# Mutating a nanobody against a Fusobacterium dinitrogenase iron-molybdenum cofactor biosynthesis domain-containing protein

Target sequence: MKKVVAFPTRDGVNIEKHFGHSDKFFICVIENGVVSAQGITEELEKAHGAAAKLLKEKDVNVVITGHIASTVFEAIKNNGAEIIFGAEGNIEDAIKAYIQGTIVCKGKEEYVHHYTDHSHGECCKAK

Starting nanobody (VHH), numbered sequentially along the chain: QVQLQESGGGLVQPGGSLRLSCAASGTTFGDNTLGWYRQAPGKERELVASIFTSGRIVYAESVEGRFTISRDNVKNTLYLQMNSLKPEDTAMYYCRDFNTDSWGQGTQVTVSS

Folding the sequences together gives this model.
């Protein structure tokens, strides 16, 4: 199964603690548990909806992030992407955890700001 | 104190090549996560390429297929081989060690005909 996974970043190495602080994405393509392609996107335009637009243009299926504003969360969900919350640290470690199925998803209430939400598929599979 | 020193910049014609080097003193790179950044006039510093502890390498889209990052732990040096250079690659290039949060002073690359 092919997954296009995006990590919000600024330094290209670490997941940004807050999605809104990122200015680019690390994107990898995972096919049958193997990373087949990877890269860093161009910097986000300073425009409303720029993040969700770029993620859709890159055919992103999964976003692995820390904290996120609920408006951005909803925009990414409207693209049809899965969202995993509460990730932090080195992107390489997160890729390994995602492939191994050991990535830890945190509570939506804590990590999606400004809104209450009942989404089921946006958090890690272990829920 | 950790110090990083870039070298190898210069003036080159479009289509040309340069090899940048970054030497460390006061530490060894070892398996540290390292990267190259660049800053064009009037722009913010942007990531060009990085190499992770595991040896995983990632490139910015704008340089994929043209640039190659590598390291030589015997010489304690990080490299950036830049091929098929374009005017838009003109910038000050910096190396960074993410484990020590250290930056070099930069080396200028100018691509013009």
């Amino acid at each position: 199964m092919k997954k296009v996974v995006a990590f919000p970043t600024r330094d290209g190495v670490n997941i940004e603690k807050h999605f809104g602080h990122s200015d680019k994405f690390f994107i990898c393509v995972i096919e049958n548990g193997v990373v087949s392609a990877q890269g860093i996107t161009e910097e986000l335009e300073k425009a409303h909806g720029a993040a969700a637009k770029l993620l859709k243009e890159k055919d992103v299926n999964v976003v692995i992030t820390g904290h996120i504003a609920s408006t951005v969360f909803e925009a990414i969900k409207n693209n049809g992407a899965e969202i995993i919350f509460g990730a932090e640290g080195n992107i390489e470690d997160a890729i390994k955890a995602y492939i191994q199925g050991t990535i830890v998803c945190k509570g939506k209430e804590e990590y999606v700001h400004h809104y209450t939400d009942h989404s089921h598929g946006e958090c890690c599979k272990a829920k | 104190q950790v110090q990083l020193q870039e070298s190898g910049g210069g003036l080159v014609q479009p289509g040309g090549s340069l090899r940048l080097s970054c030497a460390a003193s006061g530490t060894t790179f070892g398996d540290n996560t390292l990267g190259w950044y660049r800053q064009a006039p009037g722009k913010e510093r942007e990531l060009v390429a990085s190499i992770f502890t595991s040896g995983r390498i990632v490139y910015a889209e704008s340089v994929e297929g043209r640039f190659t990052i590598s390291r030589d732990n015997v010489k304690n040096t990080l490299y950036l081989q830049m091929n098929s250079l374009k005017p838009e690659d003109t910038a000050m290039y910096y190396c960074r060690d993410f484990n020590t949060d250290s930056w070099g002073q930069g080396t200028q690359v100018t691509v013009s005909s």

All structures and binding effects here were computed rather than measured, and they may be mistaken.

## Variant 1: Phe52Tyr and Ser54Asn

The starting nanobody was the first reference. In its CDR2 loop, Phe52 lay against the target's Val13, Phe26 and Glu92, and Ser54 hydrogen-bonded to that glutamate. With Phe52Tyr and Ser54Asn, predicted affinity came out behind the reference. No reliable binding pose emerged, and either mutation could have been responsible.

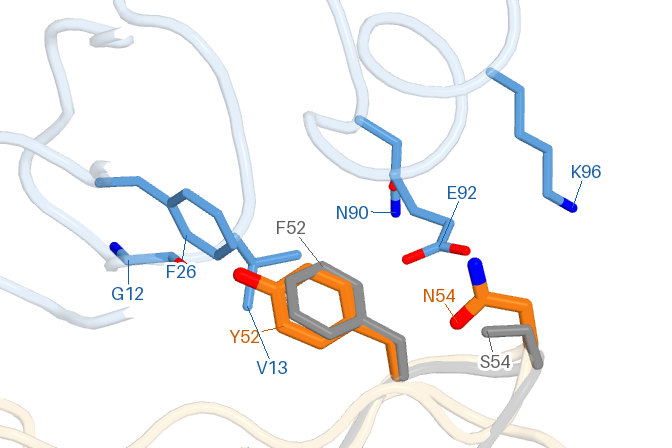
Phe52Tyr and Ser54Asn overlaid on the reference pose near target Val13, Phe26 and Glu92, with old side chains gray, new ones orange and target residues blue. Throughout, dashed lines are the polar contacts of just the one model drawn; the description keeps to bonds found in a majority of the models.

## Variant 2: Phe52Tyr

Phe52Tyr alone added a hydroxyl to the ring touching target Val13 and Phe26. The outcome was a predicted loss of binding. The pose was uncertain, but this largely nonpolar spot may have offered the hydroxyl neither room nor a partner.

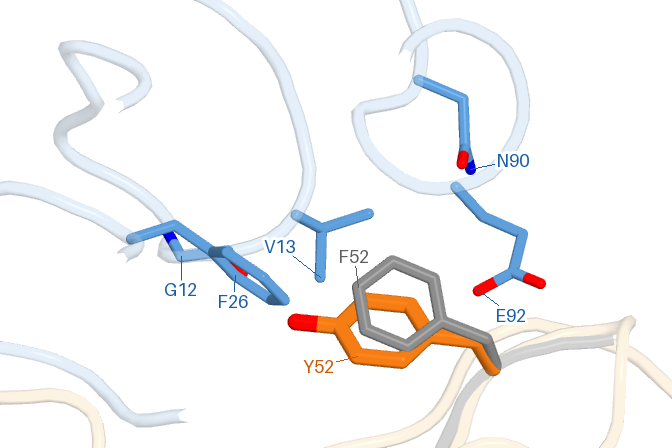
Phe52Tyr overlaid on the reference pose beside target Val13, Phe26 and Glu92.

## Variant 3: Phe98Ile

In CDR3, Phe98 rested on the target's Asp11 and Val13. Replacing it with isoleucine lowered the computed affinity and left no dependable pose. A short, branched side chain perhaps could not cover this target loop as a flat ring did.

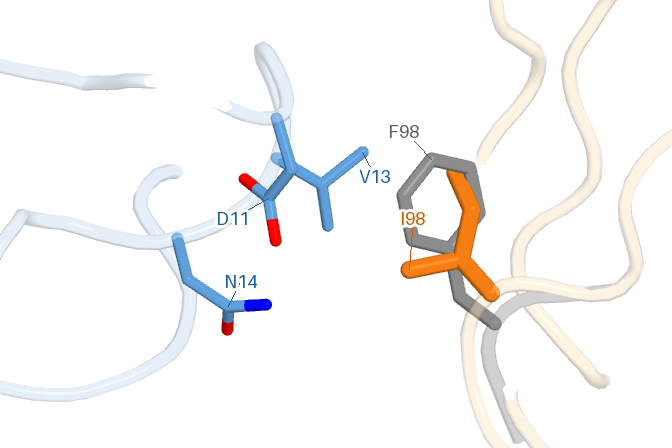
Phe98Ile overlaid on the reference pose near target Asp11, Val13 and Asn14.

## Variant 4: Ile57Pro and Val58Leu

The backbone of CDR2 residue Ile57 hydrogen-bonded to target Gln38, while Val58 sat against target Phe26, Gln38, Gly39 and Ile40. The modelled affinity of the Ile57Pro and Val58Leu variant fell short of the reference, and its placement was unresolved. Proline, which restricts the backbone and lacks an amide hydrogen, may have disturbed the pairing, or leucine may have been too long.

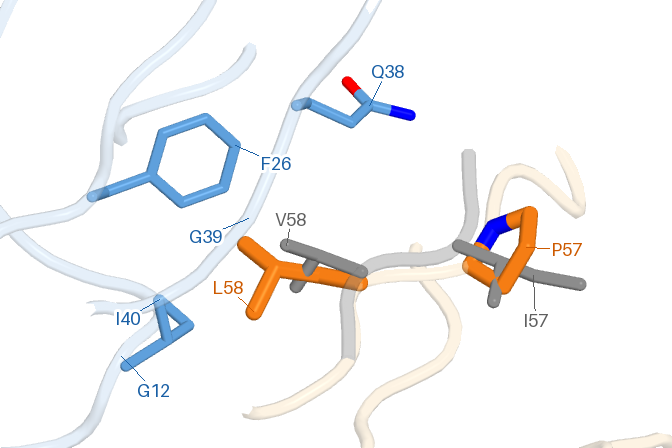
Ile57Pro and Val58Leu overlaid on the reference pose along target Phe26, Gln38, Gly39 and Ile40.

## Variant 5: Arg56Met and Ile57His

Arg56 in CDR2 lay against target Gln38, hydrogen-bonded to it and formed a salt bridge with target Glu92. Ile57 also bonded to Gln38, through its backbone. The outcome of Arg56Met with Ile57His was a large predicted gain in binding, and this variant became the reference.

Met56 nestled against the target's Phe26, Gln38, Glu92 and Ile95, and His57 kept the backbone bond. Elsewhere, binder Glu44 and Glu46 no longer lay close to the like charges of target Asp23 and Glu43, and binder Leu47 lost touch with target Gly12. Covering nonpolar surface with a flexible methionine plausibly outweighed the lost salt bridge, although neither mutation was tested alone.

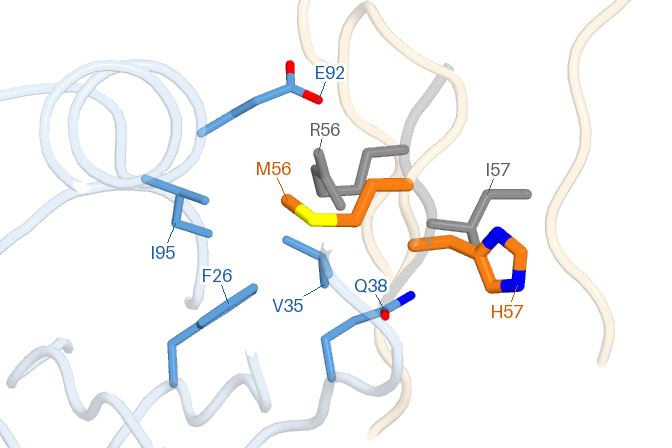
Arg56Met and Ile57His beside target Phe26, Gln38, Glu92 and Ile95.

## Variant 6: Met56Asn and His57Thr

Met56Asn and His57Thr replaced the methionine covering target Phe26 and Ile95 and the histidine bonded to target Gln38. The pair sharply lowered predicted affinity, with no trustworthy pose. Short, polar asparagine probably could not cover the same patch, though threonine may have contributed.

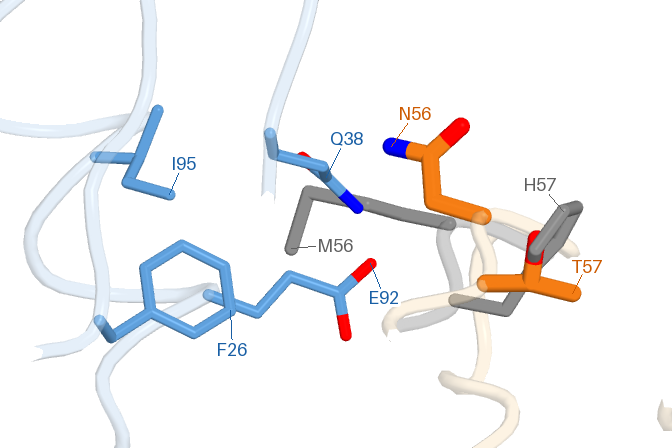
Met56Asn and His57Thr near target Phe26, Gln38, Glu92 and Ile95.

## Variant 7: Phe52Lys and Tyr59Phe

In the new reference, Phe52 touched target Asn90 as well as Val13, Phe26 and Glu92, while Tyr59 in CDR2 only grazed target Ile40. With Phe52Lys and Tyr59Phe, computed affinity came out far behind, and the pose was unclear. Exchanging a well-packed ring for a charged chain seemed the likelier cause, even with the acidic Glu92 nearby.

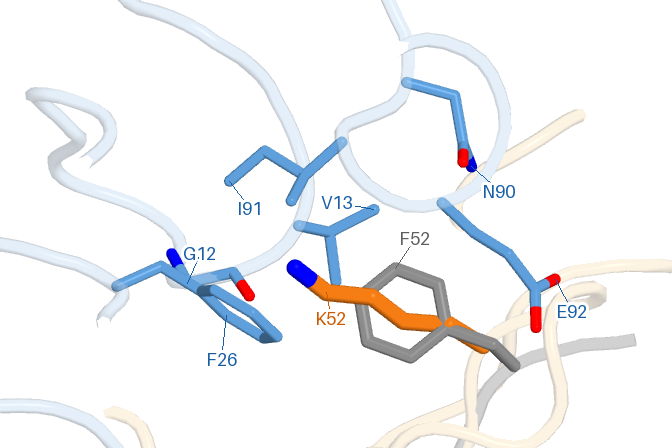
Phe52Lys overlaid on the reference pose among target Val13, Phe26, Asn90 and Glu92.

## Variant 8: Phe52Asn and Phe98Met

Phe52Asn and Phe98Met removed the CDR2 and CDR3 rings that both contacted target Val13. The result was a large predicted loss of binding, without a settled pose. Less aromatic cover over that valine could explain it, but the two effects could not be separated.

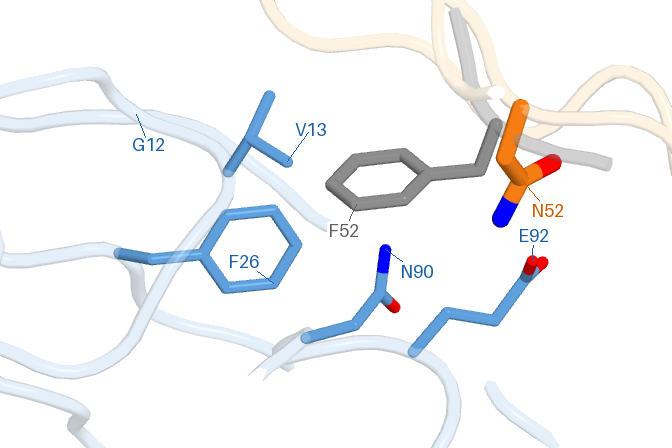
Phe52Asn overlaid on the reference pose near target Val13, Phe26, Asn90 and Glu92.

## Variant 9: Val58Tyr

Binder Val58 fitted against target Phe26 and the strand from Gln38 to Ile40. Changing it to tyrosine greatly reduced the modelled affinity. No credible pose was found; the bulky ring probably kept the nanobody from approaching that strand closely.

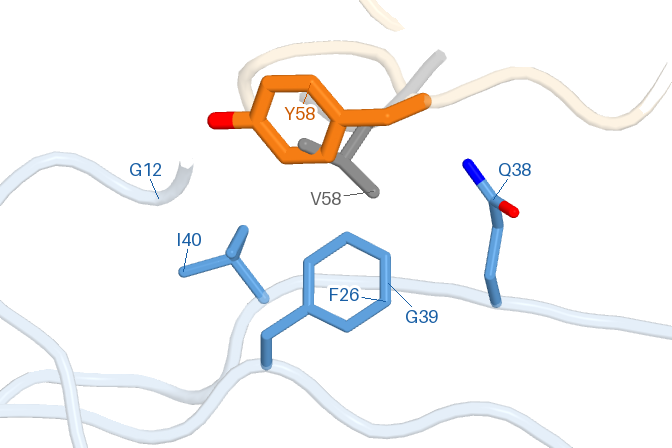
Val58Tyr beside target Phe26, Gln38, Gly39 and Ile40.

## Variant 10: Phe52Ala and Val58Arg

Phe52Ala and Val58Arg altered two binder residues that each leaned on target Phe26. Against the reference, predicted affinity came out much lower, and the pose was doubtful. Alanine presumably left a gap, while arginine may have forced a long, charged chain into a snug site.

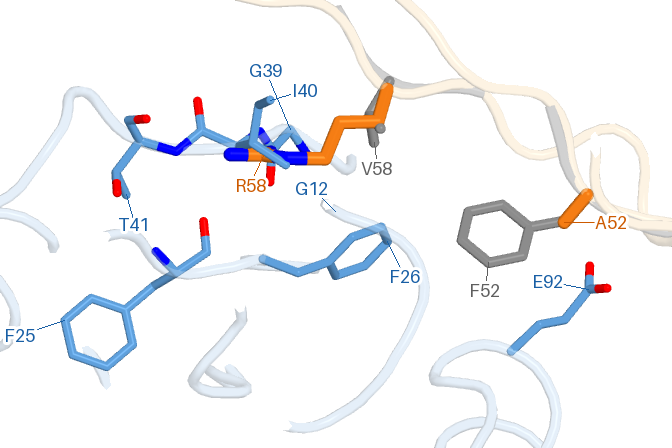
Phe52Ala and Val58Arg overlaid on the reference pose around target Phe26, Gly39, Ile40 and Glu92.

## Variant 11: Ser50Gln and Phe52His

Ser50 in CDR2 brushed target Gly12 and Val13, beside the surface covered by Phe52. The outcome of Ser50Gln with Phe52His was a steep loss of computed binding, with no convincing pose. Glutamine may have crowded the target loop, or histidine's smaller ring may have been too polar.

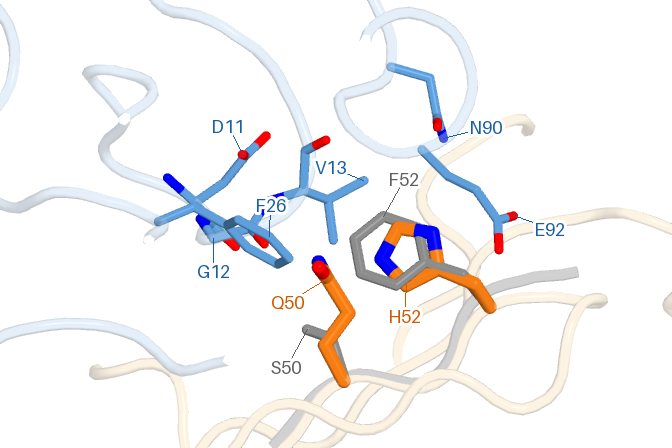
Ser50Gln and Phe52His overlaid on the reference pose near target Gly12, Val13 and Phe26.

## Variant 12: Ser50Tyr and Phe52Val

Ser50Tyr and Phe52Val shifted bulk between the same two binder positions facing target Val13. They lowered predicted affinity greatly, and the nanobody could not be placed reliably. A ring at position 50 apparently did not substitute for one at 52 and may itself have been obstructive.

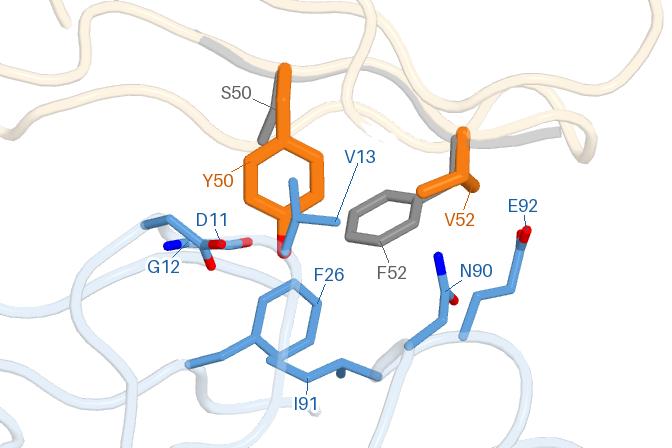
Ser50Tyr and Phe52Val overlaid on the reference pose near target Gly12, Val13 and Phe26.

## Variant 13: Phe52Tyr

Phe52Tyr was now made in the reference carrying Met56 and His57, where the ring touched target Val13, Phe26, Asn90 and Glu92. Its modelled affinity came out far behind, again without a clear pose. The hydroxyl was thus disfavored in both backgrounds, suggesting a site closely matched to phenylalanine.

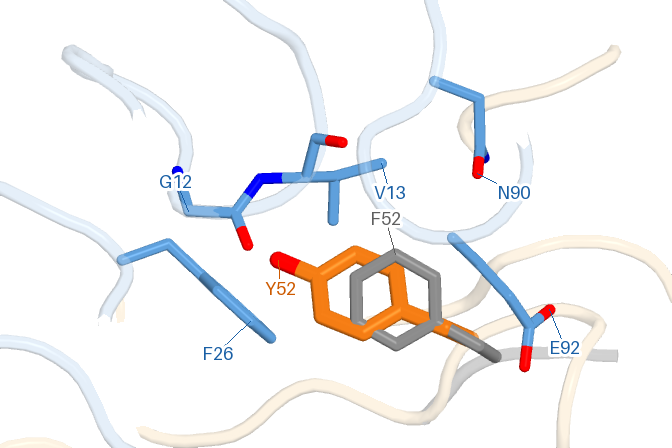
Phe52Tyr overlaid on the reference pose among target Val13, Phe26, Asn90 and Glu92.

## Variant 14: Phe98Tyr

Phe98Tyr added a hydroxyl to the CDR3 ring resting on target Asp11 and Val13. The outcome was a predicted gain in binding, and this variant became the reference.

Tyr98 kept the ring's contacts and added a hydrogen bond to the backbone of Asp11, the likely source of the gain. The same substitution had fared differently at position 52, presumably because a hydroxyl helps only where it has space and a partner.

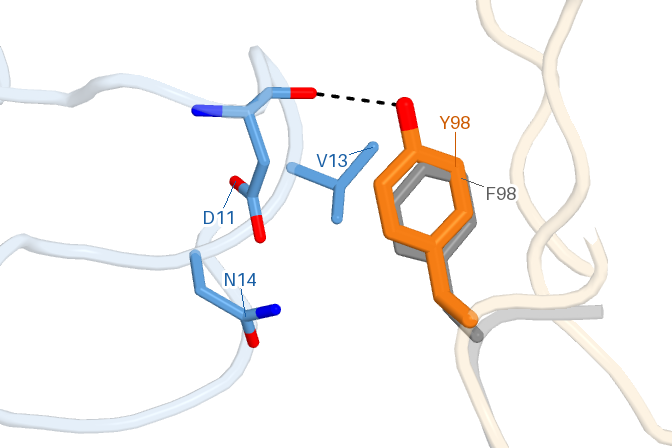
Phe98Tyr beside target Asp11, Val13 and Asn14.

## Variant 15: Thr53Arg and Ser54His

In CDR2, Thr53 made only glancing contact with target Glu92, whereas Ser54 hydrogen-bonded to it. Thr53Arg with Ser54His lowered the computed affinity.

Both new residues made backbone hydrogen bonds to Glu92, as did binder Met56, and His54 lay against target Glu92 and Lys96. Binder Tyr59 and Glu61 also gained backbone bonds to target Ile40. These additions did not explain the decline, although losing the serine hydroxyl may have mattered.

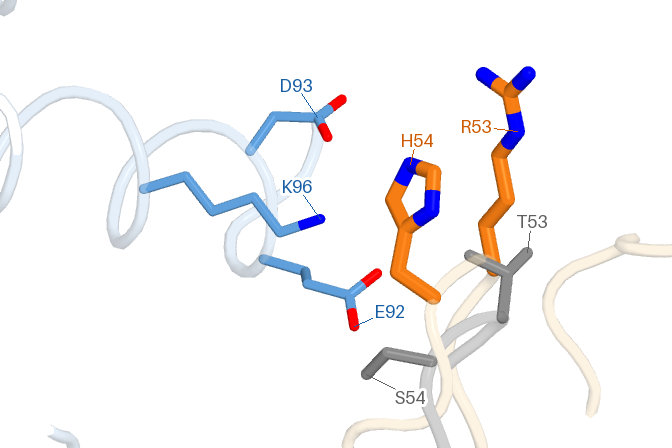
Thr53Arg and Ser54His near target Glu92, Asp93 and Lys96.

## Variant 16: Thr53Asp

Thr53Asp placed a negative charge at the binder position skirting target Glu92. Predicted affinity came out about even, and the reference was retained. Asp53 made a backbone hydrogen bond to Glu92, and its side chain perhaps lay too far from the interface to matter.

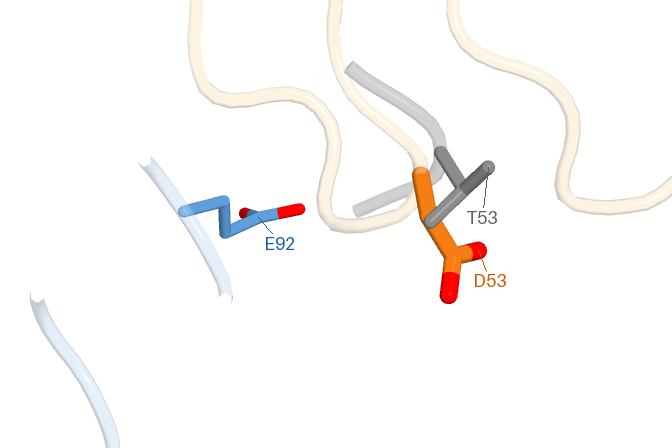
Thr53Asp beside target Glu92.

## Variant 17: Ser54Asp and Val58Thr

Ser54Asp and Val58Thr changed the serine bonded to target Glu92 and the valine against target Phe26 and Ile40. The result was a large modelled loss of binding, with an indeterminate pose. Aspartate may have repelled Glu92, and threonine, though shaped like valine, may have been too polar.

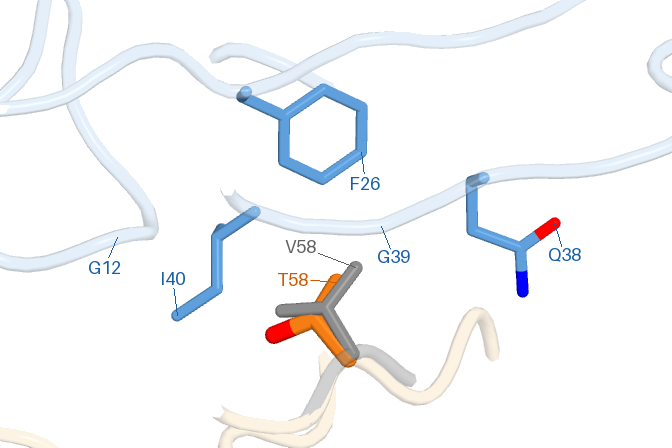
Val58Thr overlaid on the reference pose beside target Phe26, Gln38, Gly39 and Ile40.

## Variant 18: Met56Glu

Binder Met56 contacted target Phe26, Gln38, Glu92 and Ile95. Replacing it with glutamate cut predicted affinity sharply and gave no reliable pose. A carboxylate probably suited neither the nonpolar patch nor the neighboring Glu92, a charge with which the original arginine had been able to pair.

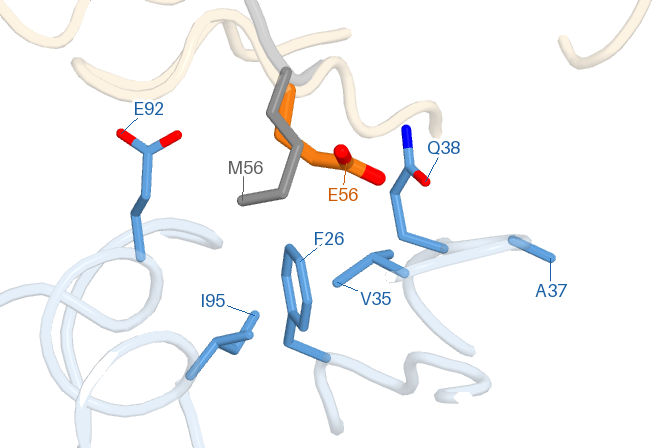
Met56Glu overlaid on the reference pose among target Phe26, Gln38, Glu92 and Ile95.

## Variant 19: Phe52Tyr and Thr53Tyr

Phe52Tyr and Thr53Tyr altered the ring covering target Val13 and Phe26 and its neighbor at the edge of target Glu92. Computed affinity came out far behind the reference, and the pose remained uncertain. Tyr52 had twice been unfavorable alone, so it may have accounted for the loss.

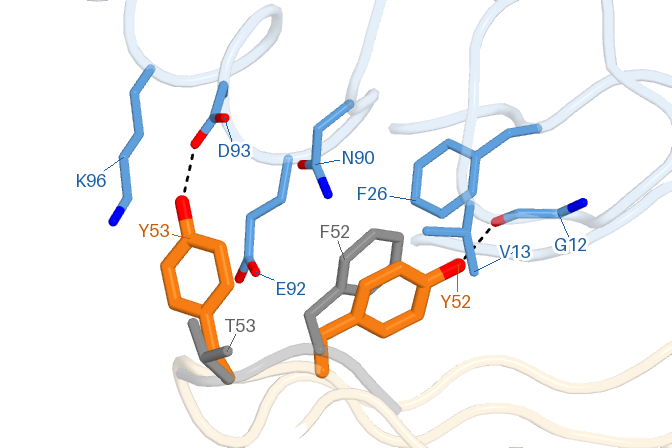
Phe52Tyr and Thr53Tyr overlaid on the reference pose near target Val13, Phe26, Glu92 and Lys96.

## The final design

Variant 14, carrying Arg56Met, Ile57His and Phe98Tyr, was the best overall. It was predicted to bind far better than the starting nanobody, with moderate confidence in the modelled interface.

Final sequence: QVQLQESGGGLVQPGGSLRLSCAASGTTFGDNTLGWYRQAPGKERELVASIFTSGMHVYAESVEGRFTISRDNVKNTLYLQMNSLKPEDTAMYYCRDYNTDSWGQGTQVTVSS

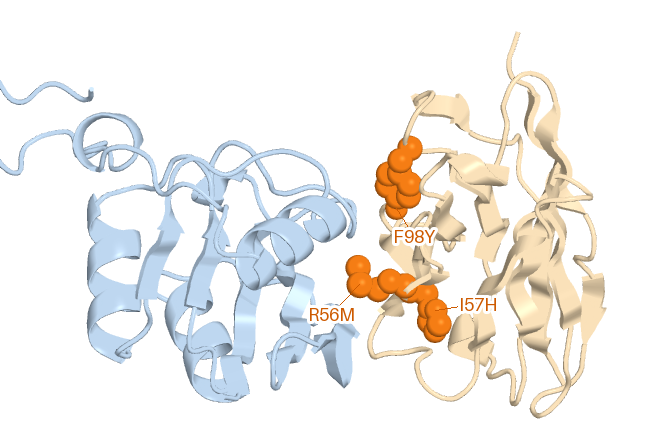
The whole final complex, with the target pale blue, the binder pale orange and the side chains differing from the start as orange spheres.

## What this target wants from a binder

The predictions favored nonpolar CDR2 side chains around target Phe26: phenylalanine at binder position 52, methionine at 56 reaching target Ile95, and compact valine at 58 against the strand from Gln38 to Ile40. In CDR3, they favored tyrosine at 98, which both covered target Val13 and bonded to the backbone of target Asp11.

Polar contacts supported this core. Binder Ser54 bonded to target Glu92, the backbone of His57 to target Gln38, and Thr33 in CDR1 to target Asn90. In the framework, Tyr37 bonded to the backbone of target Asp11, and Glu61 formed a salt bridge with target Lys58.

The predictions argued against even an added hydroxyl at binder position 52, a negative charge at 56, a bulky ring at 58 and isoleucine in place of the ring at 98. Larger residues at 50, proline at 57 and replacements for Ser54 also looked unfavorable, though they were tested only alongside other mutations. Position 53 tolerated aspartate, but extra hydrogen bonds in that region brought no predicted gain.